Mutating a minibinder against a sugar transporter subunit

The target is PTS sugar transporter subunit IIA from Companilactobacillus sp., or possibly one domain of it: MKISLRNNFENVELTNNNQIEAVKKTAELLAIDLGASYQEIVSGLFAREAVSDTDVGEGVVINHAYSSDVKEPVLFVVSFDHEIGWNYPDVTPVDTIIAIVLPVSFQDHNFVQSVRDNVRLKIETGETFTDVRIDSANNAELDDNLNTFLLHPALA

The starting design is an 89-residue helical minibinder: MSEEEREEALEAAFEALMRVLAALLNLMESHPDDPELRAELKELHRRVVERVEETLGEEAGSRRGRRVRHLVKELAEDFEEKDERARRR

Co-folded model of the target and the binder:
Amino acid sequence: MKISLRNNFENVELTNNNQIEAVKKTAELLAIDLGASYQEIVSGLFAREAVSDTDVGEGVVINHAYSSDVKEPVLFVVSFDHEIGWNYPDVTPVDTIIAIVLPVSFQDHNFVQSVRDNVRLKIETGETFTDVRIDSANNAELDDNLNTFLLHPALA
Amino acid sequence: MSEEEREEALEAAFEALMRVLAALLNLMESHPDDPELRAELKELHRRVVERVEETLGEEAGSRRGRRVRHLVKELAEDFEEKDERARRR
Repeated sequence: MKISLRNNFENVELTNNNQIEAVKKTAELLAIDLGASYQEIVSGLFAREAVSDTDVGEGVVINHAYSSDVKEPVLFVVSFDHEIGWNYPDVTPVDTIIAIVLPVSFQDHNFVQSVRDNVRLKIETGETFTDVRIDSANNAELDDNLNTFLLHPALA
Repeated sequence: MSEEEREEALEAAFEALMRVLAALLNLMESHPDDPELRAELKELHRRVVERVEETLGEEAGSRRGRRVRHLVKELAEDFEEKDERARRR
């Protein structure tokens, strides 16, 4: 499977550097880019944050939402200009959200958690999202390298 | 009910409650010039927050409980800020 990188938002500024503002800004950027319902995206992102940790290490969060306005999975990277406290009560600094927007018809409800688990293993063994960025000369290369990073199984 | 089934039910409940809180915040933000709607949204928000606290119950001290309370607290503060801004317009 491949999830096309739709956009890579860098140096995103927040009014307040907190988790709520980061999620709202992410949903805003995604909704505008897709021409999709902001409410479907923002509510999905907040709902997921309530369940369990979304950070995967190295300041990166992987989250998702379902949208009736997309026909296939799409991928976004949203990078903030400051670190944001995440995952209370442990408060982990985060500067990047990798957001996956799924069609409401998407059946594999464990898919994103599997991606998160895979990336955690890769980061624990020394791979980093920073290296994915450094190895990518443009968004087309980032799309390919990010799909490998997210979806190719970690070596045990 | 098994422990796994109870855990799944709690996750679903918190997901649903968080979706409602997000919707109320969005309605508050998008209708600043309607004081009667704002009053209704404030009452609904209060009741949903109360329901979250009731659903947490004995779980309030757990890792999930602290995560949920923190998110709800931050959303409530943002909701109040938006109401205050709307009142000043």

The target site combines helical residues (Ile20, Glu21, Lys24 and much of Tyr38 to Val51) with loops carrying Ser52, Asp53 and Asn87 to Asp90. The binder's helix 1 lies along the target's Tyr38 to Val51 stretch, while its helix 3 runs from the loops toward Ile20 and Lys24. All structures and outcomes here come from a prediction model, and no binding was measured. Each round mutates the parent, meaning the best design so far.

1. What does Ala22Ser do in helix 1? By the model, it makes the design less likely to bind, so the parent stays. Both side chains rest against the target's Ser43. The serine hydroxyl finds no hydrogen bond to the target, which suggests that a polar group is poorly rewarded here.

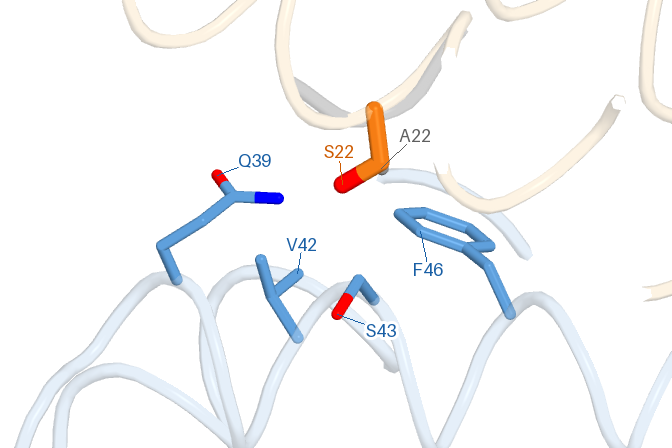
Ala22Ser near the target's Gln39, Val42, Ser43 and Phe46, with the old side chain gray, the new one orange and target residues blue. Dashes in these pictures mark polar contacts in a single prediction; the text counts only contacts that most of the models share.

2. How does Arg85Glu in helix 3 compare? It is about as likely to bind, by the model, and is not kept. Neither residue makes lasting contact with the target, which probably explains why reversing the charge goes unnoticed.

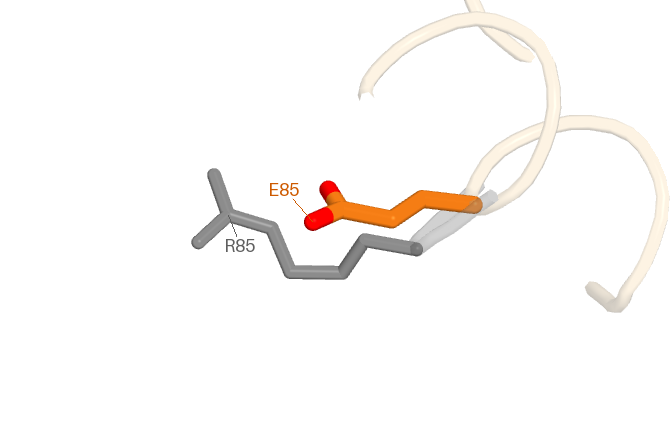
Arg85Glu, with no target residue close enough to be drawn.

3. What follows from Leu25Gln in helix 1? Binding becomes less likely in the model, and the parent stands. Both residues only graze the target's Lys24, so the contacts do not explain the loss. Leucine may help hold the binder's own helices together.

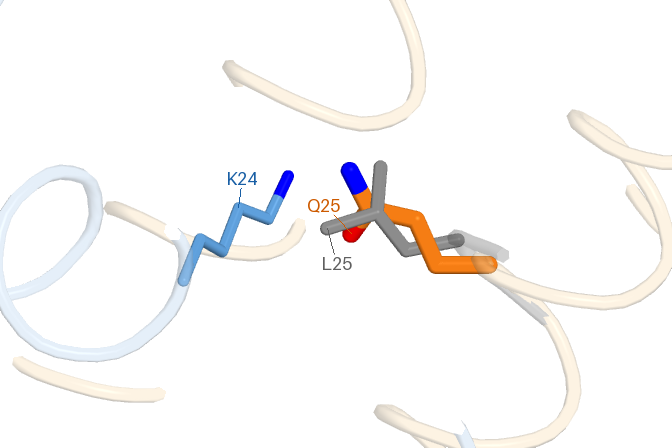
Leu25Gln beside the target's Lys24.

4. How does Arg19Leu in helix 1 fare? The model finds it far less likely to bind, and it is dropped. Arg19 lies across the target's Ser43 and Ala47, whereas the leucine variant cannot be placed reliably on the target. A shorter, branched hydrocarbon may be a poor substitute for a flexible chain with a polar tip.

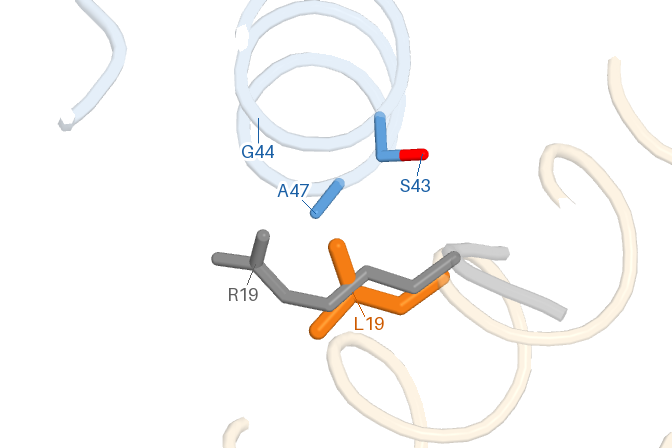
Arg19Leu with the target's Ser43, Gly44 and Ala47.

5. What happens with Met18Val in helix 1? The design is more likely to bind, by the model, and becomes the parent. Valine keeps methionine's contacts with the target's Phe46 and Ala50 and adds Ala47. The binder's Ala22 and Leu71 now reach Phe46 too, so the compact side chain seems to let both helices settle closer around this nonpolar patch.

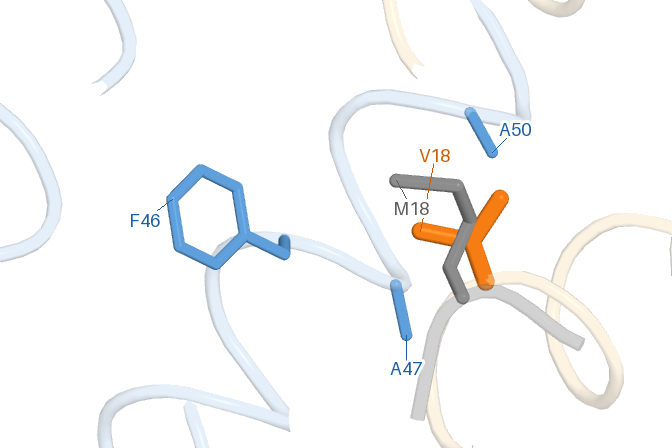
Met18Val with the target's Phe46, Ala47 and Ala50.

6. What is the effect of His70Phe in helix 3? The modelled design is less likely to bind, so histidine stays. Either ring sits against the target's Tyr88, leaving no clear explanation in the contacts. The smaller, more polar ring may suit this loop better.

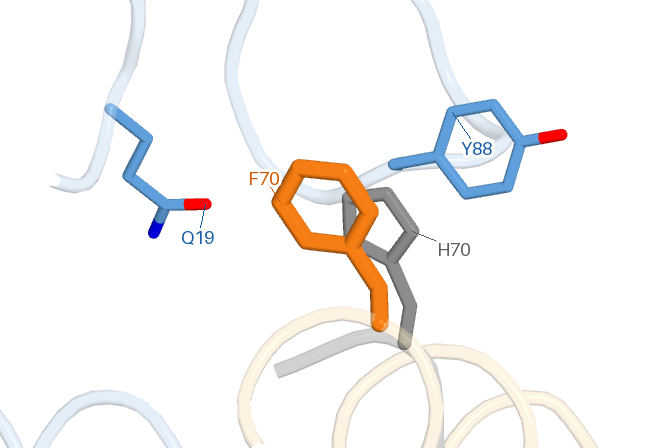
His70Phe near the target's Gln19 and Tyr88.

7. What do Arg66His and Arg67Lys do together in helix 3? They leave the modelled likelihood of binding about level, and neither is kept. His66 takes over the contact with the target's Pro89. Lys67 gives up arginine's packing against Ala50 and hydrogen bond to the Val51 backbone, but still touches Ser52, keeps the salt bridge to Asp53 and gains a hydrogen bond to Asn87. These exchanges may offset one another.

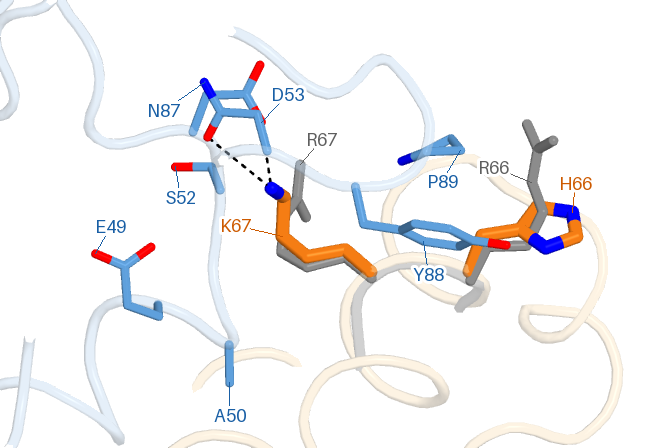
Arg66His and Arg67Lys among target residues including Ala50, Ser52, Asp53, Asn87 and Pro89.

8. Where does Glu15Asp in helix 1 lead? To a design less likely to bind, by the model, which is set aside. Glutamate lies against the target's Ala47 and Val51, while aspartate, one carbon shorter, only brushes Ala47. The binder's Ala22 also loses Phe46. With the charge unchanged, reach appears to be what matters.

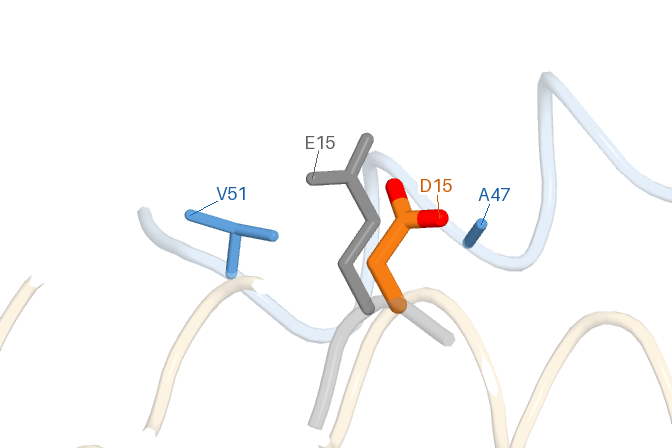
Glu15Asp with the target's Ala47 and Val51.

9. How does the design respond to Ala23Val in helix 1? The model rates it more likely to bind, making this the new parent. Alanine hardly reaches the target's Gln39 and Ser43, but valine sits properly against Gln39. Its extra methyl groups plausibly fill a gap.

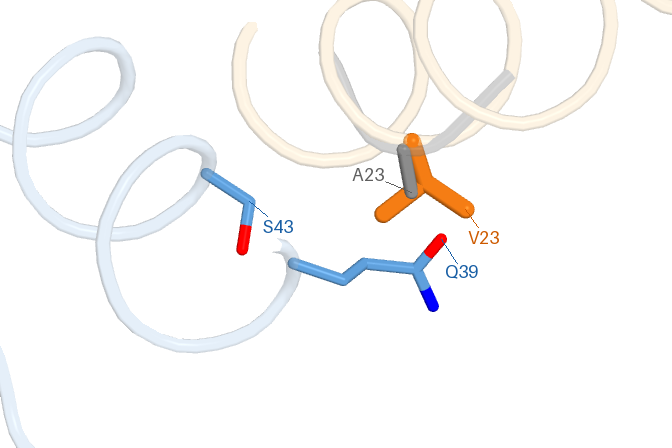
Ala23Val with the target's Gln39 and Ser43.

10. What does Arg64Gln do in helix 3? Binding is about equally likely in the model, and arginine remains. It only skims the target's Ala50 and Val51, whereas glutamine forms a hydrogen bond to the Val51 backbone. That bond may merely replace one to water.

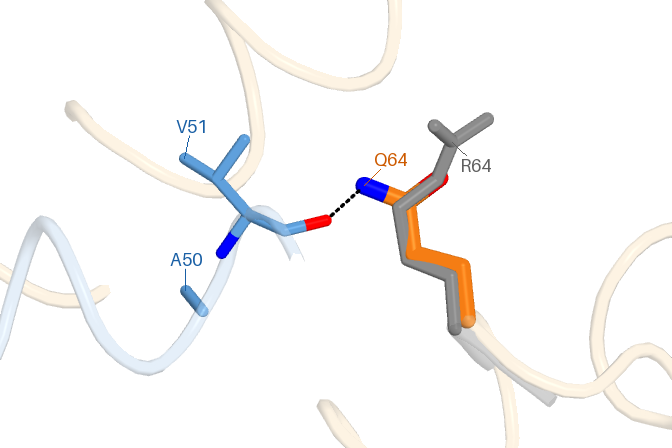
Arg64Gln with the target's Ala50 and Val51.

11. What comes of Ala22Leu in helix 1? By the model, the variant is far less likely to bind, and it is discarded. Leucine adds the target's Val42 to alanine's contacts with Ser43 and Phe46, but the binder's Val18 loses Ala50 and its Asn26 stops packing against Tyr38. The bulk probably wedges the helix away. Together with round 1, this points to a small, nonpolar residue here.

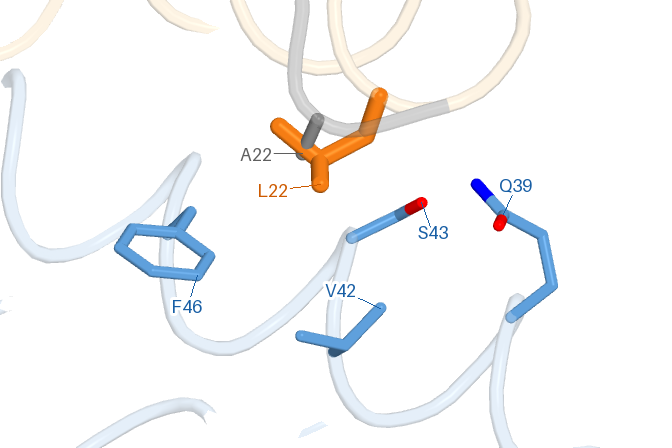
Ala22Leu with the target's Gln39, Val42, Ser43 and Phe46.

12. How do Arg64Glu and Lys82Glu in helix 3 fare as a pair? The design is about as likely to bind as the parent, by the model, and neither is adopted. Glu82 removes a like-charge approach to the target's Lys24 without forming a steady contact, while Glu64 creates such an approach to Asp53. The binder's Arg67 gains a hydrogen bond to the backbone of the target's Ala50, and its Val68 slips off that residue. The effects may cancel, or all be small.

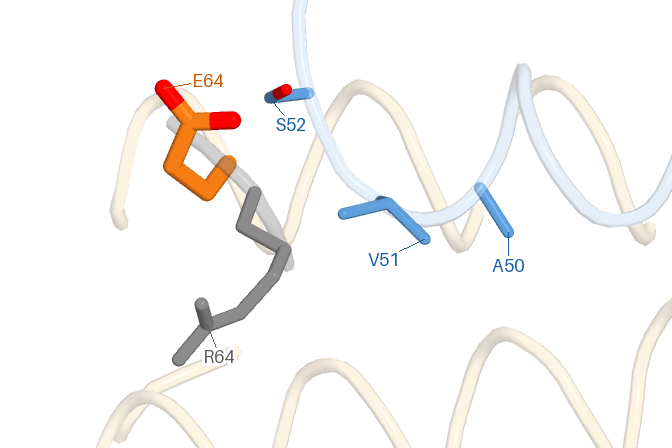
Arg64Glu with the target's Ala50, Val51 and Ser52.

13. What about Asp78Glu in helix 3? The model sees no real change in the likelihood of binding, so the parent continues. Both acids form a salt bridge with the target's Lys24 and sit near its like-charged Glu21. Extra length apparently leaves that balance intact.

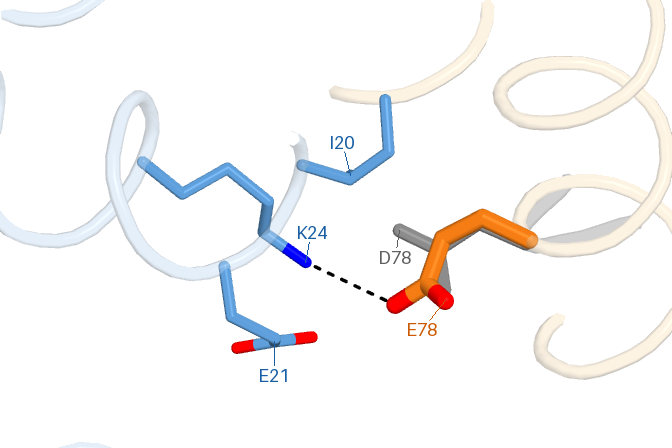
Asp78Glu with the target's Ile20, Glu21 and Lys24.

14. What does Arg19Glu do in helix 1? It makes binding less likely, by the model, and is not retained. Glutamate still lies on the target's Ser43 and Ala47, so lost contacts are not the explanation. Since leucine cost more in round 4, a long polar chain may be preferred here, with arginine's reach or charge adding something.

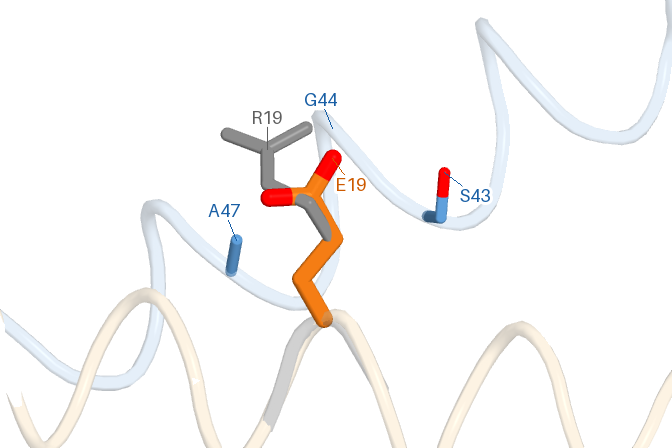
Arg19Glu with the target's Ser43, Gly44 and Ala47.

15. How does Arg63Asn in helix 3 turn out? Less likely to bind, according to the model, so Arg63 stays. Its salt bridges to the target's Asp53 and Asp90 give way to glancing contact with Pro89 and Asp90, and the binder's Val68 loses Ala50. Short, neutral asparagine seems unable to satisfy these acidic loops.

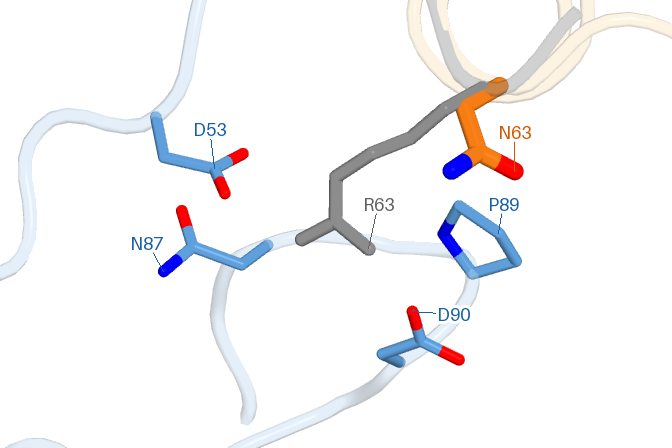
Arg63Asn with the target's Asp53, Asn87, Pro89 and Asp90.

16. What happens with Arg63Glu and Leu71Glu together in helix 3? The design is far less likely to bind in the model, and both are dropped. No dependable binding arrangement emerges. In the parent, Arg63 pairs with the target's Asp53 and Asp90, and Leu71 rests against its Phe46, Glu49 and Ala50. Glutamate would bring like charges together at either position, and might bury a charge at 71, but the blame cannot be divided.

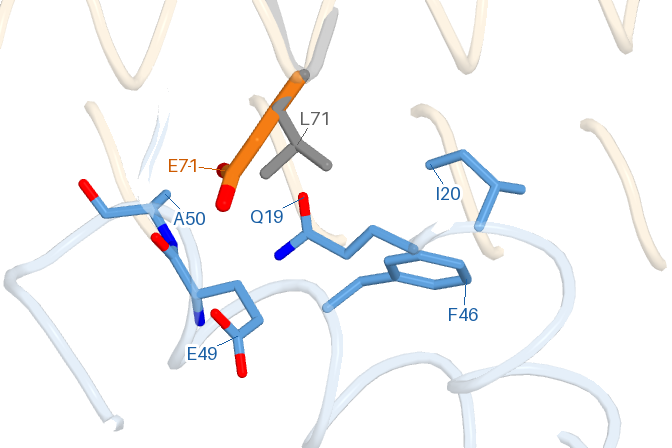
Leu71Glu, laid onto the parent's pose, with the target's Gln19, Ile20, Phe46, Glu49 and Ala50.

17. What do Asn26Thr in helix 1 and Glu74Ser in helix 3 do together? By the model, the design is more likely to bind, and both pass into the new parent. Thr26 preserves the packing against the target's Tyr38 and the hydrogen bond to Gln39. Ser74 still touches the target's Ile20, which the binder's Asp78 now reaches too. A closer fit may be responsible, though neither mutation can be credited alone.

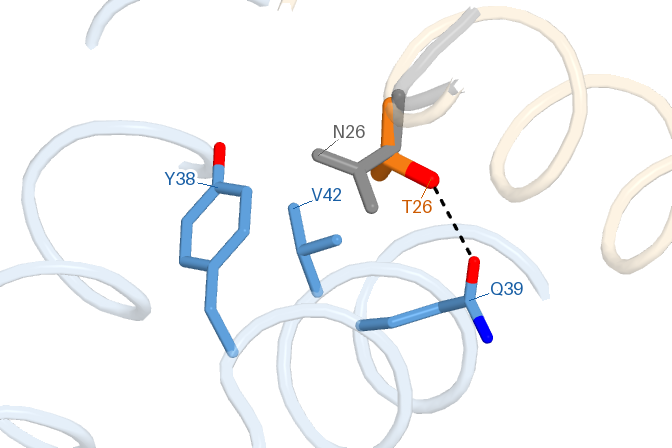
Asn26Thr with the target's Tyr38, Gln39 and Val42.

18. How do Arg19Ala in helix 1 and Val68Gln in helix 3 fare together? The model makes binding far less likely, and the parent is kept. Ala19 loses the target's Ala47 and scarcely reaches Ser43. Gln68 turns valine's faint touch on the target's Ala50 into a hydrogen bond to its backbone. Elsewhere, packing is lost between the binder's Ala22, Thr26 and Arg67 and the target's Phe46, Tyr38 and Ala50, respectively. Rounds 4 and 14 make losing Arg19 a suspect, but Gln68 may contribute.

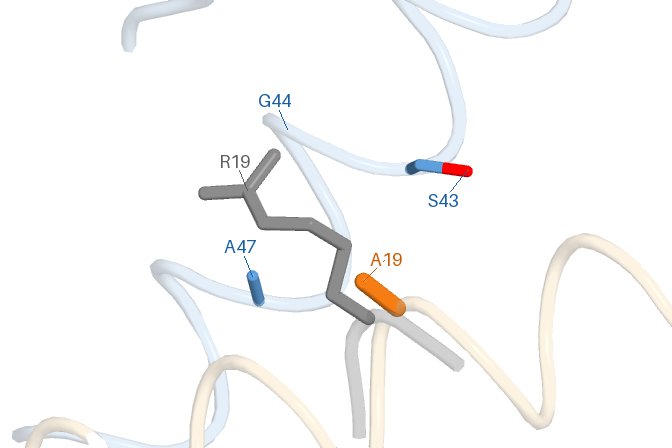
Arg19Ala with the target's Ser43, Gly44 and Ala47.

The best design comes from round 17 and carries Met18Val, Ala23Val, Asn26Thr and Glu74Ser. By the model, it is far more likely to bind than the start, and its interface is predicted with confidence. Its sequence is: MSEEEREEALEAAFEALVRVLAVLLTLMESHPDDPELRAELKELHRRVVERVEETLGEEAGSRRGRRVRHLVKSLAEDFEEKDERARRR

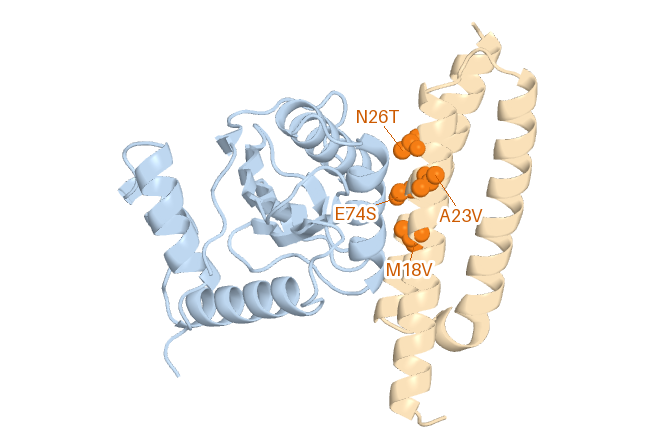
The final complex, with the target pale blue, the binder pale orange and side chains that differ from the start as orange spheres.

The predictions favor a close fit around the target's Phe46, Ala47 and Ala50, with compact nonpolar side chains at binder positions 18 and 22 and valine at 23 against Gln39. They favor long chains at 15 and 19, glutamate and arginine respectively, lying across the same target helix. Arg63 suits the target's Asp53 and Asp90, histidine beats phenylalanine at 70, and leucine beats glutamine at 25. Thr26 and Ser74 are favored as a pair. The binder's Leu71 and Leu75 supply nonpolar contact, and its Glu29 and Asp78 pair with the target's Lys24, though their separate worth is untested. The substitutions tried at 64, 66, 67, 78, 82 and 85 make little overall difference. The predictions argue against bulk or a hydroxyl at 22, shortening 15, replacing Arg19 or Arg63, and placing acids at both 63 and 71.